The target is the cAMP-binding domain of a bacterial protein, either CRP or a regulatory subunit of cAMP-dependent protein kinases.

Target sequence: MDNKFVNYFSKISSLTKEEAEAIAQTMKTQSFEKGDYLLRQGQKSSKTYFILSGCIREYILTDGEEKTTNFFTEEQWAISLNGFTPENSATHNWVCVEDTTVVVGDEEQAQAIFKRFPRFETISRTIMEAAFSEQREALTSYYTDSPEQRYLKLLKSRPDLIQRIPQYHLASYIGVKPESLSRIRKRISSSE

Starting minibinder sequence: MSRAELKRLLARQFEIQLESATRYVRKLVREGDLSASSYLFAFYIFELALVFEDLLPDAVREYKEALRAFLRASGRSDDFLN

Folding the sequences together gives this model.
């Protein structure tokens, strides 16, 4: 049976049959429809999610305007600070822009896996460190890169995302109005 | 709203979370809670802090000090803080 979560870990390190079975047996999946929320701004708790299929849009609502800050797709982790410090409220929203299926993070289950298979603590740390660095780089790009630079980075690193999401969400992500995005896409297409 | 204005708004919200995280990381050290989960929380905050360091230099410095204490208590390298 093809298990995408098990396959993800096996790309990083070969798994024994026992390890693969333990991960598959303890993973909790959840499905969401397009338009469903996984996290609402102001919420005091959140879960960590691994995307098996679909797309989650991260945005901040301020002064009545949605500011898209990220998208999470297959093999990415959606992580929020307020999941670690429940006294803090979420500063952003997570909404599905397509039907989405995730693995739901569970601290108790992770600890059980680490006790049975101590090497998974190091593997998980390496994975999560890379995921956090990727999030940092995306946020840094959002604040420092021009809209054209941000679009080019997206085109190079996540070309399928450009095809998957509505143009108005993409425009929000790079920080322009939709008609400005059309001009940027034309300019880049012409120079290729 | 400009991207610079948005960054300042998010930095103000993050500063509250960063101060809370600093206290929490210090608590983890005091209580000996040096687990992988505790480390991942502390490292996540560090990565976010780097985004806002230019706007929150004092708060980020304070957090880095707490994180260094955690790393040393847990026997982990603190080289990435340099």

All structures and binding effects described here are computed predictions, and none has been measured.

The first mutant makes the change Glu47Asp in helix 2 of the starting binder, which is the initial reference. Glu47 lies against target Phe132, hydrogen-bonds to Ser133 and forms a salt bridge with Arg136. Computed binding goes down sharply, and Glu47 stays. The model cannot place the mutant reliably, so its contacts are unknown. Aspartate has the same charge but is one carbon shorter, which suggests that reach matters here.

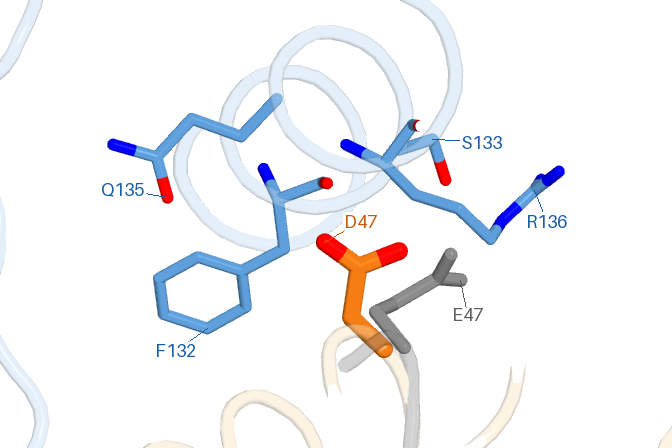
Glu47Asp laid onto the reference pose, with the old side chain in gray, the new one in orange, and target Phe132, Ser133, Gln135 and Arg136 in blue. Each close-up shows one of several predicted models, with close polar atoms joined by dashes; only those that persist from model to model count as bonds in the text.

Ala36Leu changes a helix 2 residue that touches target Phe114 and Glu121 and hydrogen-bonds to the latter through its backbone. The result is a large predicted gain, and this mutant becomes the reference. Leucine keeps both neighbors and also reaches target Arg125. The extra buried surface probably outweighs the loss of the backbone bond and of another hydrogen bond, between binder Ser37 and target Gln111.

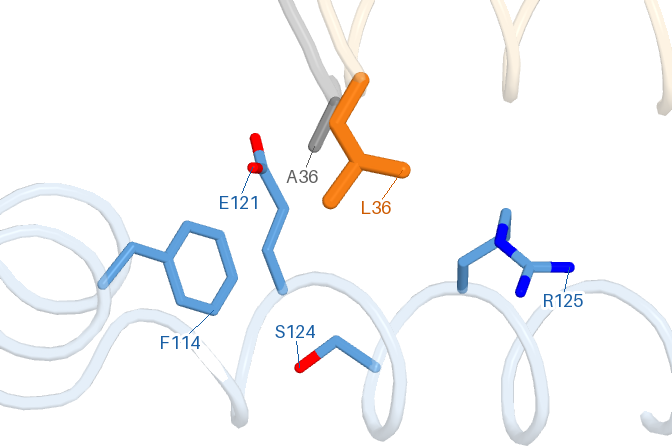
Ala36Leu with target Phe114, Glu121, Ser124 and Arg125.

Leu10Ala and Phe52Ile come together. In the reference, Leu10 on helix 1 rests on target Ile60 and Tyr143, and Phe52 on helix 2 meets the same tyrosine. Computed binding is about the same, so neither is kept. Ala10 only grazes Tyr143 and Ile52 has no lasting target contact, while binder Phe41 picks up target Leu81. The two original side chains seem to contribute little, unless that new contact compensates.

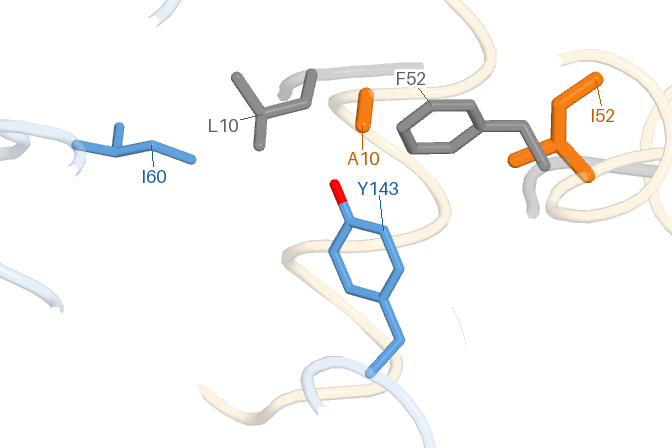
Leu10Ala and Phe52Ile with target Ile60 and Tyr143.

Arg3Met replaces a helix 1 arginine that leans on target Tyr142 and hydrogen-bonds to the backbone of Tyr142 and Asp145. By the model, the mutant is about as likely to bind as the reference, which stands. Methionine gives up the hydrogen bonds and lies against target Tyr142 and Tyr143, apparently an even trade of polar contacts for nonpolar ones.

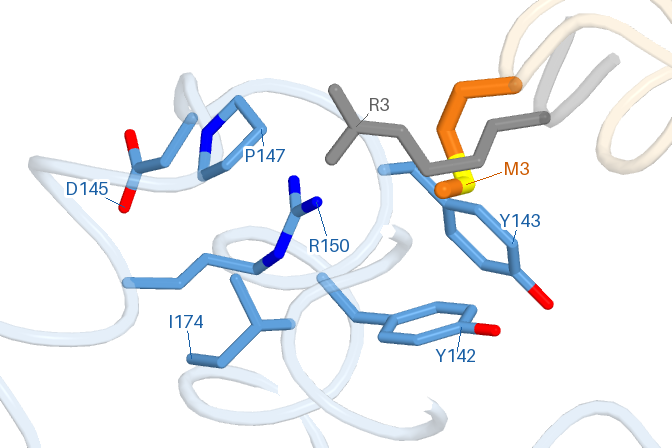
Arg3Met with target Tyr142, Tyr143, Asp145 and nearby residues.

Phe43Tyr adds a hydroxyl to a helix 2 ring that sits against target Glu129 and Phe132. It is predicted to improve binding greatly and joins Leu36 in the reference. The ring keeps the same partners and shows no new hydrogen bond, so local contacts do not explain the gain. Elsewhere, binder Ile16 and Gln17 now meet target Glu87, and binder Ser20 bonds to target Thr85, while binder Phe41 and Tyr44 lose target Thr85 and Ile79, respectively. A small shift in how the binder sits may contribute.

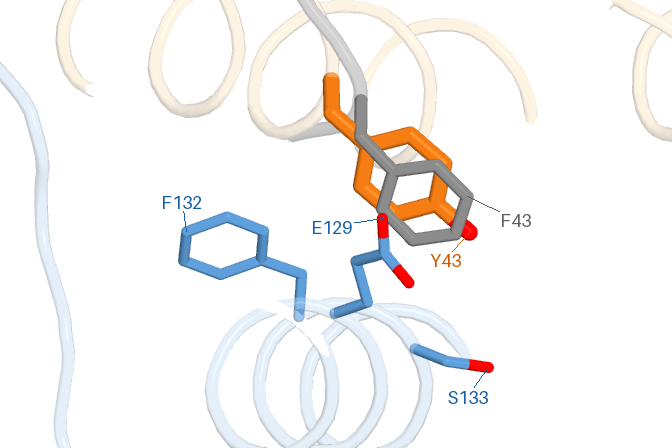
Phe43Tyr with target Glu129, Phe132 and Ser133.

Tyr24Glu puts an acid in place of a helix 1 ring that contacts target Phe84 and Thr85. There is no clear predicted effect, and Tyr24 stays. Glutamate still touches Thr85 but not Phe84, suggesting that this aromatic contact with the target loop is dispensable.

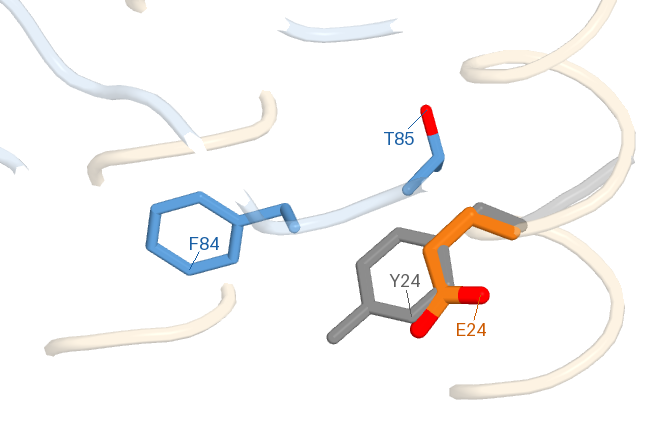
Tyr24Glu with target Phe84 and Thr85.

Val51Tyr enlarges a helix 2 residue that lies among target Arg136, Leu139 and Tyr143. By the model, this mutant is far less likely to bind, and it is dropped. Tyrosine keeps those neighbors and adds target Thr140, but binder Arg3, Leu6 and Lys7 lose their respective contacts with target Tyr142, Thr62 and Tyr143. The bulky ring may wedge the start of helix 1 away, so that a local addition costs packing elsewhere.

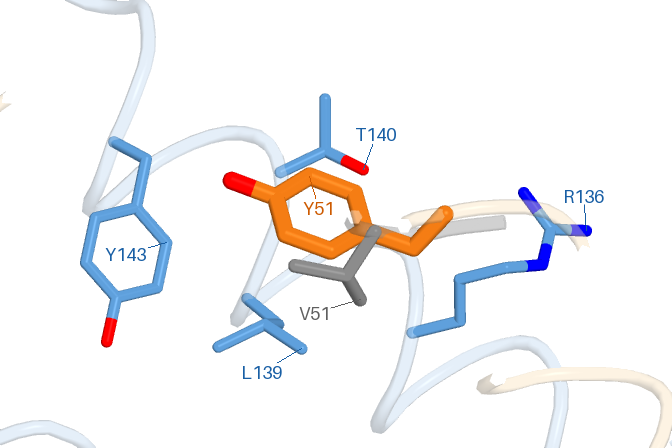
Val51Tyr with target Arg136, Leu139, Thr140 and Tyr143.

In Tyr39Glu, the outgoing helix 2 tyrosine lies along target Arg125 and Glu129 and hydrogen-bonds to the glutamate. The predicted loss is large, so the reference keeps Tyr39. The new acid forms a salt bridge with Arg125, but it also sits near the negative charge of Glu129, and several contacts rearrange elsewhere. Repulsion, together with the missing ring and hydrogen bond, probably costs more than the salt bridge returns.

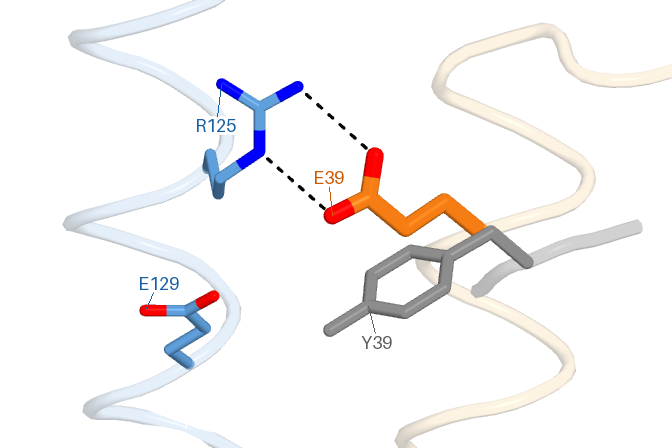
Tyr39Glu with target Arg125 and Glu129.

Tyr43Lys swaps the binder ring beside target Glu129 and Phe132 for a flexible, positive side chain. Computed binding falls steeply, and Tyr43 is retained. Lysine touches only Phe132 and makes no salt bridge with Glu129, despite the opposite charge. Both phenylalanine and tyrosine span the two target residues, so a broad aromatic face appears to suit this spot.

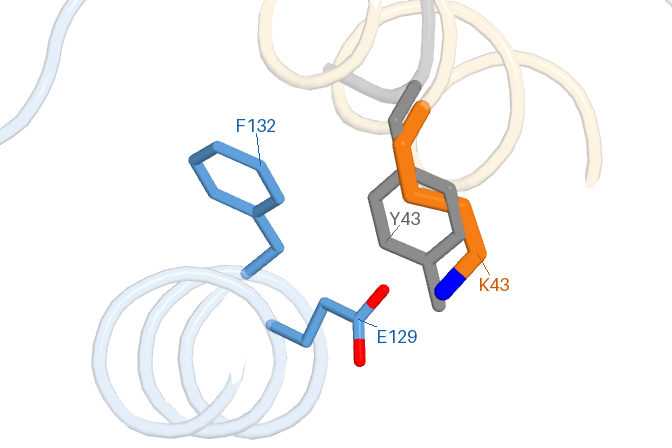
Tyr43Lys with target Glu129 and Phe132.

Gln17Tyr alters a helix 1 residue that nestles against a target loop, hydrogen-bonding to Asn88 and to the backbone of Glu87. The change is predicted to impair binding severely and is not carried forward. Tyrosine touches both residues but bonds to neither. Binder Leu6 also loses target Tyr143, and binder Phe41 loses target Asn88. The flexible amide likely meets the loop's polar groups in a way that a rigid ring cannot.

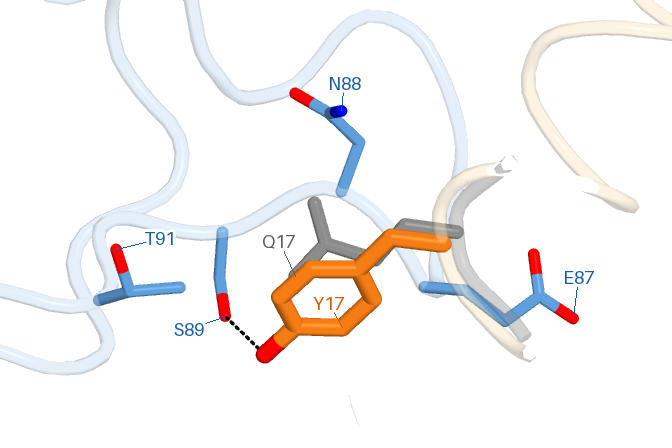
Gln17Tyr with target Glu87, Asn88, Ser89 and Thr91.

Phe41Gln and Leu50Phe are paired on helix 2, where Phe41 contacts target Leu81, Phe84 and Asn88, and Leu50 contacts target Arg136. Together they give a large predicted loss, leaving the reference as it is. No dependable bound arrangement emerges. A polar amide may be a poor partner for the mostly nonpolar patch, or the ring at position 50 may fit badly, but the two effects cannot be separated.

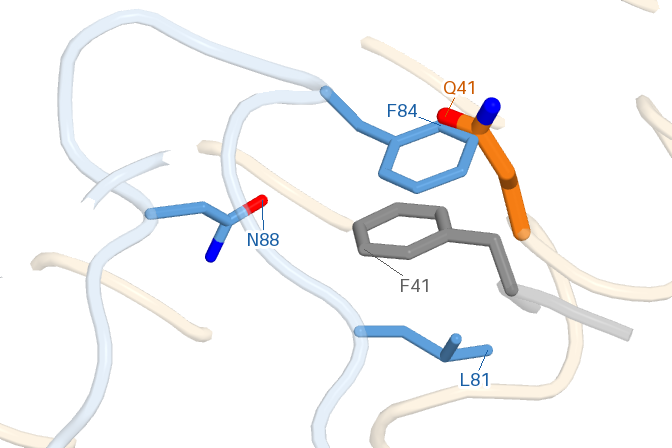
Phe41Gln laid onto the reference pose, with target Leu81, Phe84 and Asn88.

Leu10His and Ser37Arg change one residue on each helix. In the reference, Leu10 touches target Ile60, while Ser37 only brushes target Phe84 and Glu107. Computed binding goes up, and the reference takes on both changes. His10 keeps Ile60, meets target Tyr143, and hydrogen-bonds to both Tyr143 and Thr62, although binder Leu6 loses contact with that tyrosine. Arg37 extends along Phe84 and forms a salt bridge with Glu107. Either set of new polar contacts could account for the gain, and neither is tested alone.

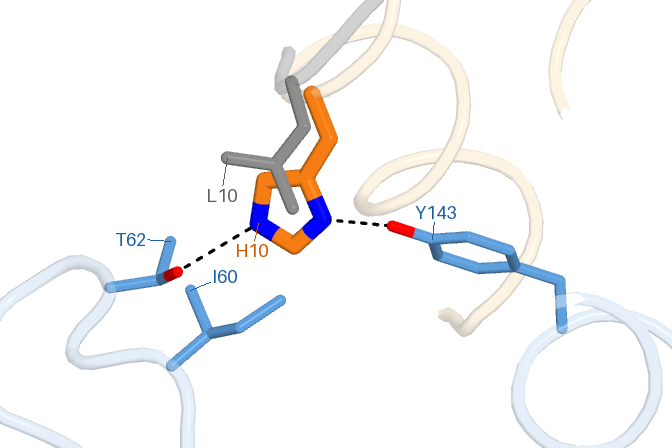
Leu10His with target Ile60, Thr62 and Tyr143.

Leu50Ala trims the helix 2 side chain that rests on target Arg136. The model rates this mutant less likely to bind, so Leu50 remains. Alanine still touches Arg136 but presumably covers less of it. Binder Arg37 and Leu40 gain contacts, while binder Ile16 and Gln17 lose packing against the target loop around Glu87, which hints that leucine also helps set the binder's angle.

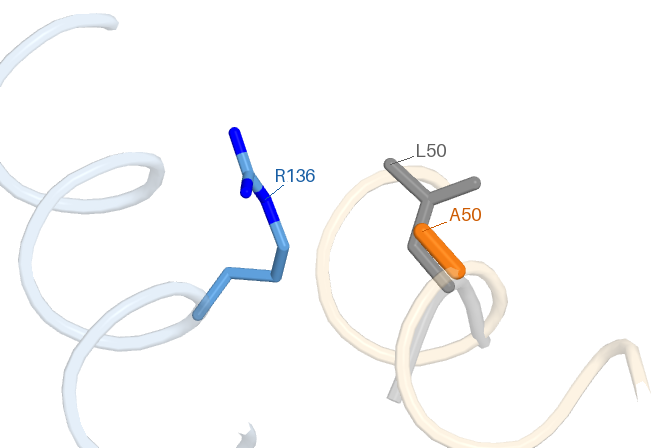
Leu50Ala with target Arg136.

Met1His is combined with Ile16Arg. Met1, at the binder's N-terminus, hardly reaches target Asp63, and Ile16 on helix 1 lies against target Glu87. Predicted binding is essentially unchanged, and neither is adopted. His1 gains a hydrogen bond to Asp63, whereas Arg16 only skims Glu87 and forms no salt bridge. The effects may cancel, or both may be small.

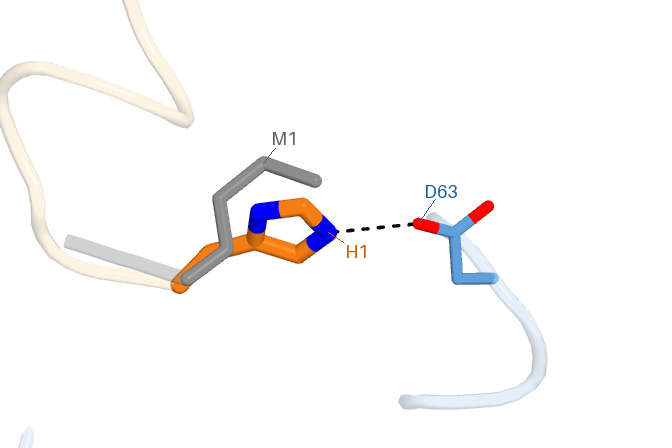
Met1His with target Asp63.

Val51Ile adds one carbon to the binder residue facing target Arg136, Leu139 and Tyr143. Computed binding holds about level, and Val51 stays. Isoleucine has the same partners as valine. The site seems to accept a slightly larger branched side chain without rewarding it, whereas tyrosine is probably too big.

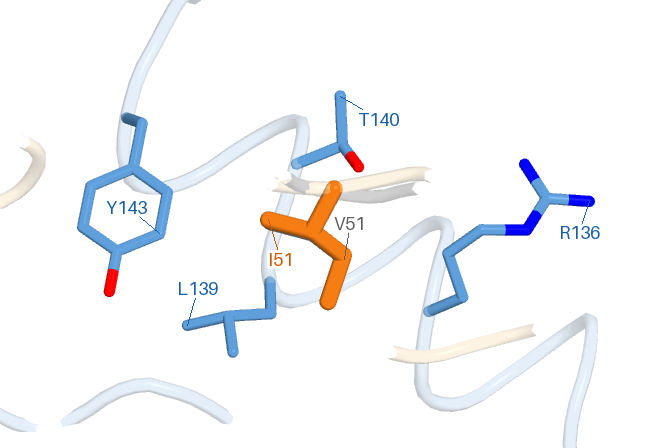
Val51Ile with target Arg136, Leu139, Thr140 and Tyr143.

The best design of the series carries Leu10His, Ala36Leu, Ser37Arg and Phe43Tyr. By the model, it is far more likely to bind than the starting design, and its interface is predicted with confidence.

Its sequence: MSRAELKRLHARQFEIQLESATRYVRKLVREGDLSLRSYLFAYYIFELALVFEDLLPDAVREYKEALRAFLRASGRSDDFLN

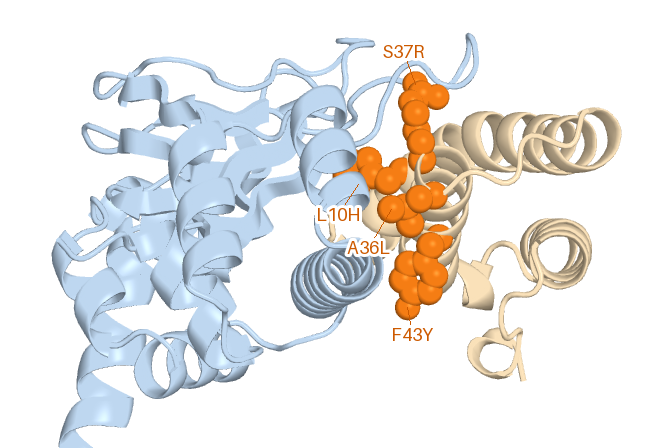
The whole final complex, with the target in pale blue, the binder in pale orange, and the side chains that differ from the start as orange spheres.

Against this target, the predictions favor an interface carried mainly by binder helix 2. They prefer leucine to alanine at position 36, beside target Phe114 and Arg125, and tyrosines at 39 and 43, around target Glu129. Position 47 does better with the full length of glutamate to reach target Arg136, supported by leucine at 50 and a compact branched residue at 51. Binder Phe41 is probably worth keeping, although it is changed only in a pair. Binder Leu40 and Tyr44 also contact the target but are untested.

On helix 1, the predictions favor glutamine at 17, which can hydrogen-bond to the target loop. Histidine at 10 is favored jointly with arginine at 37 on helix 2, giving target Thr62, Tyr143 and Glu107 polar partners. Binder positions 1, 3, 16, 24 and 52 tolerate the changes tried. The choices to avoid, by the model, are a shorter acid at 47, alanine at 50, a bulky ring at 17 or 51, and a charged side chain in place of the ring at 39 or 43, even where the target offers an opposite charge nearby.